# Side-chain choices in a minibinder against a C-type lysozyme inhibitor domain protein

The target is a C-type lysozyme inhibitor domain-containing protein from Alphaproteobacteria, and the sequence used may be just one domain of it. The binding site is a face of beta strands and the loops around them.

Target sequence: MSGFAAVALMLGLGLPAAANAEGARIVFDCTGADGTITRFVVAPVETDATGKGPIRVIFSGKTYDGVAASNRGPFQFGTEAEHFALLIEGEADGGGLKAQLHHATATASTLTPFTCETDI

Starting binder, 90 residues: MEEKYEKISEKFDELNAYMFENGLGYAEPFNPGWPSNTTYIYVKDLDDLDEKIKEKIDEIIKLMKENGIEAELDFISTESKKRKKIKIEN

All structures and outcomes here are computed rather than measured, with each effect drawn from a comparison of modelled interfaces. Each variant is built on the best design so far, called the template, and judged against it.

## Contacts with target Gln76 and Arg72

The first variant has aspartate in place of binder Glu28, a loop residue that hydrogen-bonds to target Gln76 and His83. Predicted binding is essentially unchanged. The shorter side chain only grazes the target, suggesting that those bonds add little, though binder Pro29 also gains contact with Gln76.

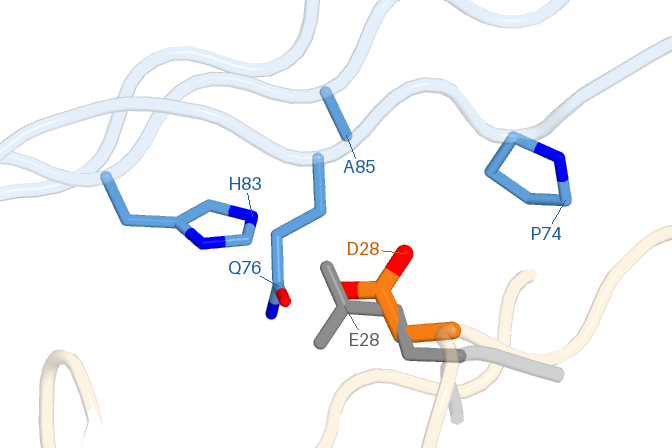
Aspartate in place of Glu28 near target Gln76 and His83, with the old side chain gray, the new one orange and target residues blue. Here and below, any dashes link polar atoms that lie close in one sampled model; the discussion ignores those that don't recur across predictions.

Next comes isoleucine in place of Phe20, which rests against target Arg72 from the binder's first helix. No real change in binding is predicted. Isoleucine keeps the contact, so an aromatic ring seems unnecessary.

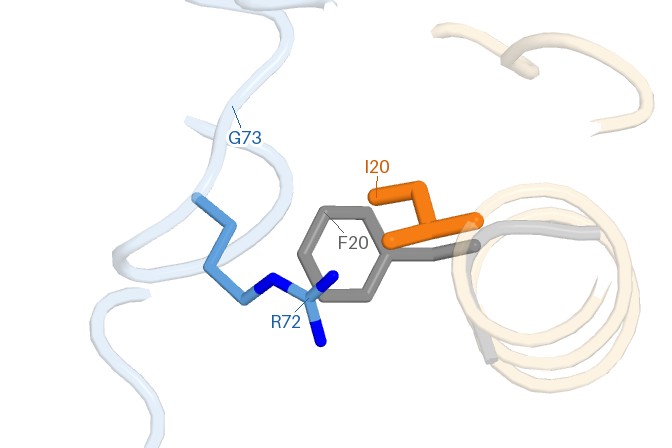
Isoleucine in place of Phe20, beside target Arg72 and Gly73.

## The binder's strands

On the binder's first strand, histidine goes in place of Tyr40, which lies against target His83 and His102. This is predicted to diminish binding, and the model cannot place the binder reliably. A smaller, more polar ring may cover the histidines less well.

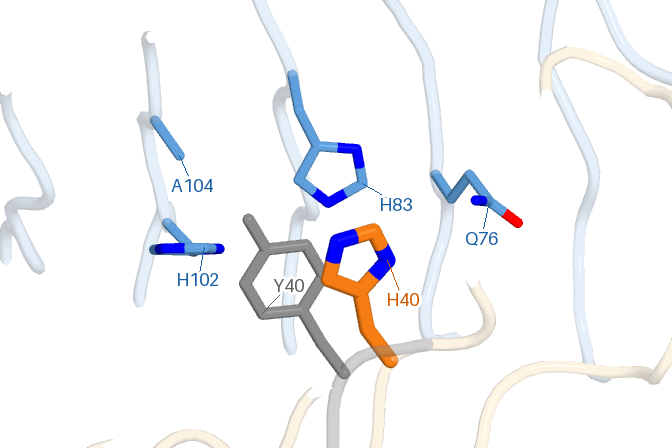
Histidine in place of Tyr40, with target His83, His102 and Ala104.

Arginine in place of Lys81 alters a binder residue that just brushes target Leu111. Predicted binding holds level. Arginine finds no lasting contact, as might be expected at the interface's edge.

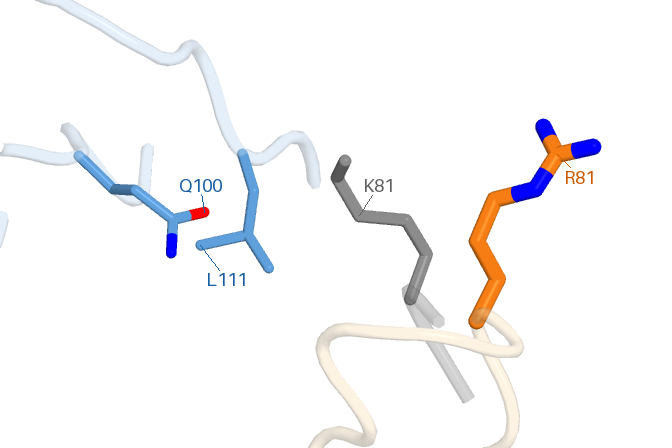
Arginine in place of Lys81, near target Gln100 and Leu111.

Nearby, leucine goes in place of binder Arg83, which skims target Ser109. The substitution is predicted to be neutral. Leucine makes no consistent contact, and the lost charge appears dispensable.

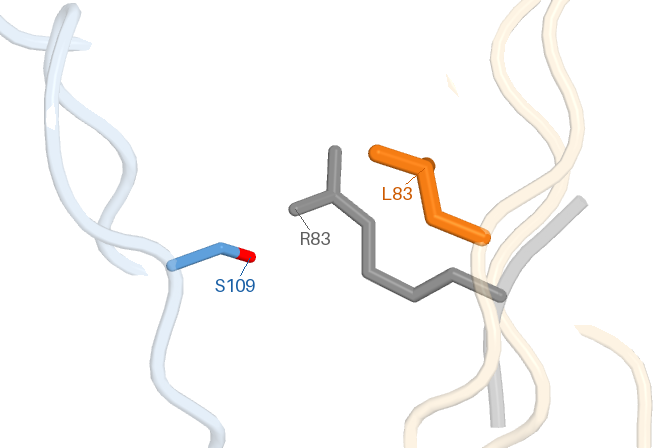
Leucine in place of Arg83, near target Ser109.

Another variant puts arginine in place of binder Tyr40, the ring against target His83 and His102. It is predicted to diminish binding sharply, and no dependable binding arrangement emerges. Taken with the histidine variant, this suggests that the patch prefers a broad, uncharged ring.

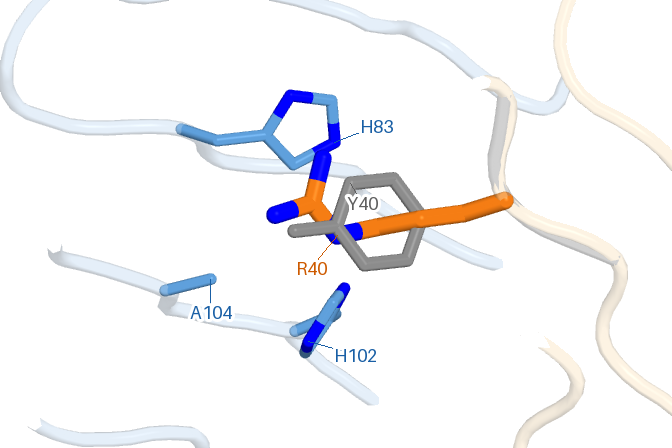
Arginine in place of Tyr40, overlaid on the template's pose, with target His83, His102 and Ala104.

Lysine in place of binder Tyr42 replaces a ring that touches target Ala85, Leu87 and His102 and hydrogen-bonds to that histidine. The model predicts greatly diminished binding and leaves the binder's placement uncertain. Lysine probably loses the ring's snug fit while bringing charge onto a partly nonpolar surface.

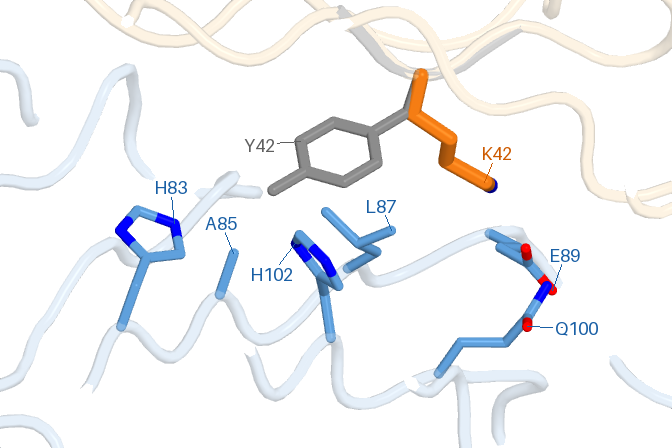
Lysine in place of Tyr42, overlaid on the template's pose, with target Ala85, Leu87 and His102.

## The loop beside target Pro74

Glutamine in place of binder Tyr26 changes a residue that contacts target Pro74, Leu87 and Glu89 and hydrogen-bonds to the backbone of Ile88 and Glu89. This is predicted to boost binding substantially, and the variant becomes the template. Glutamine lets go of Glu89 but keeps the other contacts, while binder Asn16 gains a hydrogen bond to the backbone of target Gly73. The slimmer side chain may let the neighbouring helix settle closer.

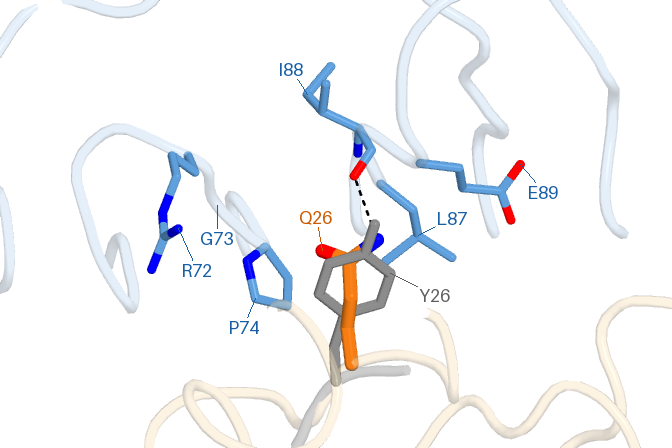
Glutamine in place of Tyr26, among target Pro74, Leu87, Ile88 and Glu89.

Then aspartate goes in place of the new Gln26, which touches target Pro74 and Leu87 and bonds to the Ile88 backbone. A large drop in binding is predicted. Only the Pro74 contact survives. Aspartate is probably too short, lacks the hydrogen-bond donor that tyrosine and glutamine share, and may be repelled by target Glu89.

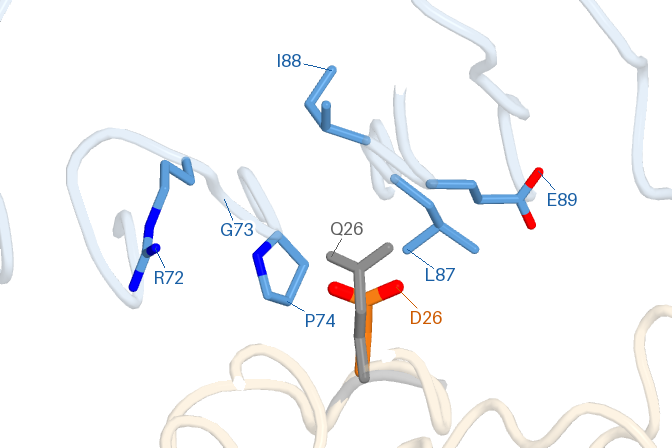
Aspartate in place of Gln26, with target Pro74, Leu87, Ile88 and Glu89.

## Around target His102

Leucine in place of binder Ile76 reshapes a second-strand side chain that leans on target His102. Predicted binding stays about where it was. Leucine keeps that contact and also reaches target Leu111, so either hydrophobic shape seems to fit.

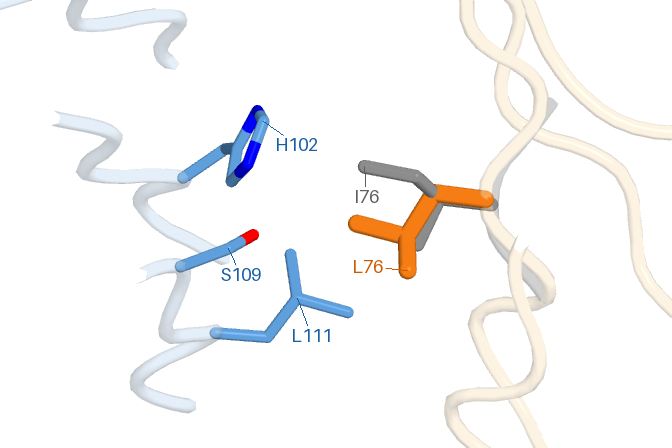
Leucine in place of Ile76, with target His102, Ser109 and Leu111.

Phenylalanine in place of binder Tyr42 removes the hydroxyl that bonds to target His102. This substitution is predicted to diminish binding. The ring still meets target Ala85, Leu87 and His102 and adds Leu111, so the missing hydrogen bond is the likely cause. Alongside the lysine variant, this suggests that both ring and hydroxyl contribute.

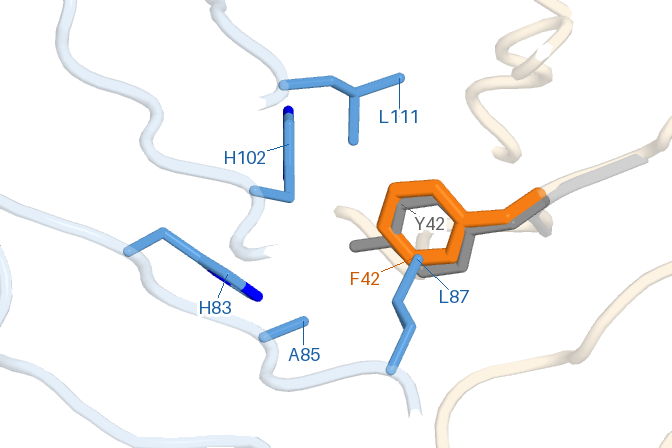
Phenylalanine in place of Tyr42, with target Ala85, Leu87, His102 and Leu111.

## The first helix and the following loop

Valine in place of binder Asn16 changes the residue that hydrogen-bonds to the backbone of target Gly73. The prediction is for markedly diminished binding. Valine makes no lasting contact, and the bonds from binder Ser9 to target Lys52 and from binder Glu28 to target Gln76 also disappear. It cannot replace the Gly73 bond, and its beta branch may suit the helix poorly.

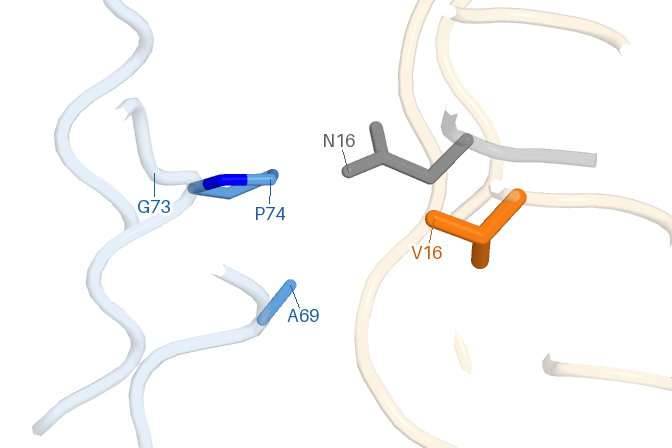
Valine in place of Asn16, near target Ala69, Gly73 and Pro74.

In the loop, alanine goes in place of binder Pro29, which sits against target Val67 and Ala69. This is predicted to boost binding, and the template now carries both Gln26 and Ala29. Alanine keeps only the Ala69 contact, but binder Trp34 now reaches target Val67 and binder Tyr42 gains a hydrogen bond to target His83. Binder Glu28 loses its bond to target Gln76. Removing the proline ring may give the loop room to reseat.

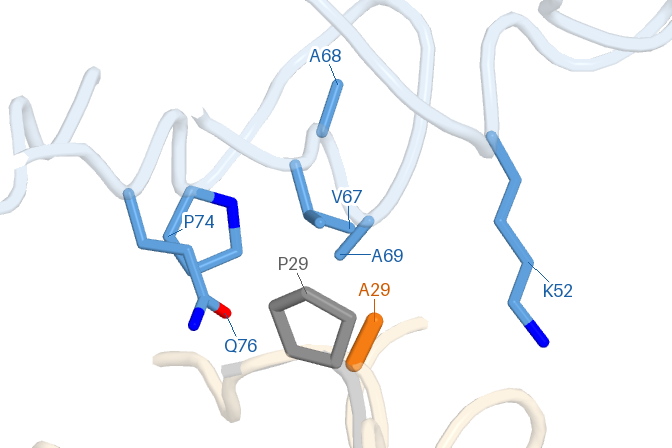
Alanine in place of Pro29, with target Val67, Ala69 and Gln76.

## The binder's third strand

Arginine in place of binder Lys84 alters a position with no regular target contact. Binding is predicted to be much the same. Arginine also stays clear of the target. The bond from binder Tyr42 to target His83 drops out, which hints that it is not essential.

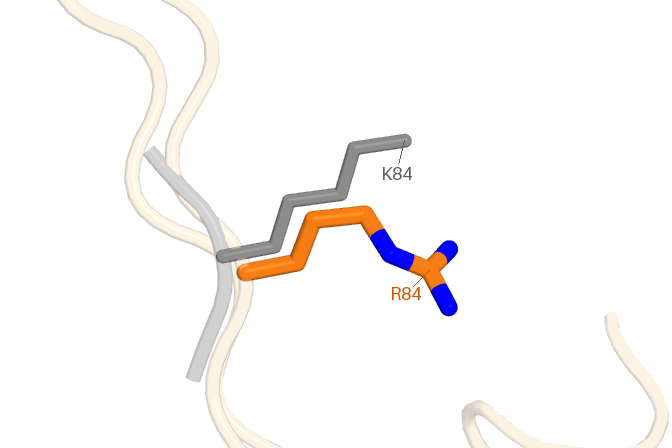
Arginine in place of Lys84, with no target residue close enough to draw.

## Along target Gly73 and Pro74

Histidine in place of binder Asn16 revisits the partner of the target Gly73 backbone. The model predicts no appreciable difference in binding. Histidine preserves that bond and touches target Pro74, though binder Gln26 loses target Leu87 and binder Tyr42 loses its bond to target His83. Compared with valine, this points to hydrogen bonding as the requirement here.

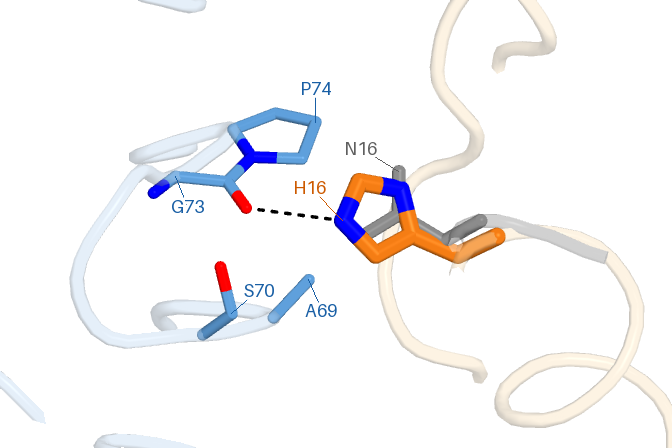
Histidine in place of Asn16, with target Ala69, Gly73 and Pro74.

Serine in place of binder Ala27 adds a hydroxyl to a residue that only grazes target Ala69 and Pro74. Predicted binding hardly moves. Serine is just as marginal, and its hydroxyl apparently finds no target partner.

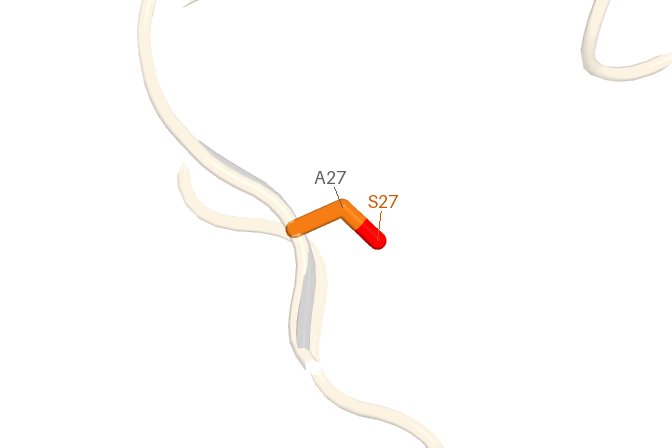
Serine in place of Ala27, with no target residue near enough to show.

Serine in place of binder Glu28 shortens a side chain that now touches target Pro74 and Gln76 and hydrogen-bonds to His83. This too is predicted to leave binding about the same. Serine makes only glancing contacts, and the bond from binder Tyr42 to target His83 is lost. As with aspartate, glutamate's contacts look expendable.

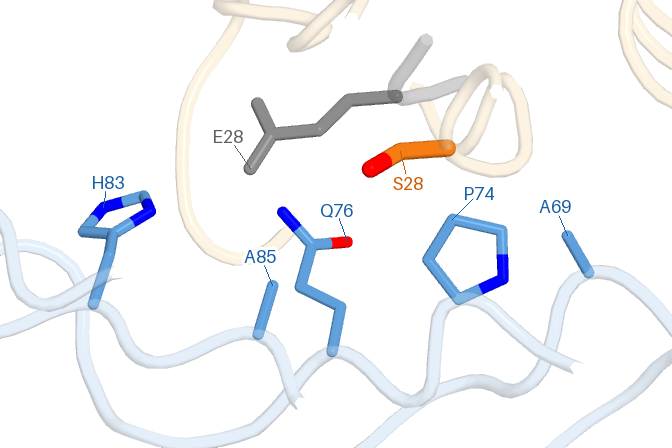
Serine in place of Glu28, with target Pro74, Gln76 and His83.

## What this target wants from a binder

The best design has glutamine in place of Tyr26 and alanine in place of Pro29. It is predicted to bind far better than the starting design, and its interface is modelled with confidence.

Final binder: MEEKYEKISEKFDELNAYMFENGLGQAEAFNPGWPSNTTYIYVKDLDDLDEKIKEKIDEIIKLMKENGIEAELDFISTESKKRKKIKIEN

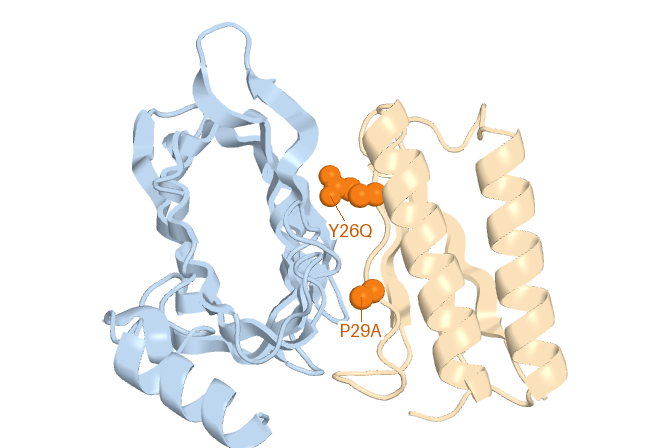
The final complex, with the target pale blue, the binder pale orange and the substituted side chains Gln26 and Ala29 as orange spheres.

The predictions favor tyrosines at binder positions 40 and 42, covering target His83, Ala85, Leu87 and His102, with the Tyr42 hydroxyl bonded to His102. They also favor neutral hydrogen-bond donors aimed at the target's backbone: glutamine at 26 for Ile88, and asparagine or histidine at 16 for Gly73. At 29, alanine is preferred to proline.

Binder positions 20 and 76 accept the hydrophobic alternatives tried, and 27, 28, 81, 83 and 84 tolerate their substitutions. The salt bridge from binder Asp13 to target Lys52 and the contacts of binder Trp34 and Pro35 appear in the final model, but those residues are never varied, so their importance is unknown.

The predictions argue against a positive charge replacing either tyrosine, histidine at 40, phenylalanine at 42, aspartate at 26 and valine at 16.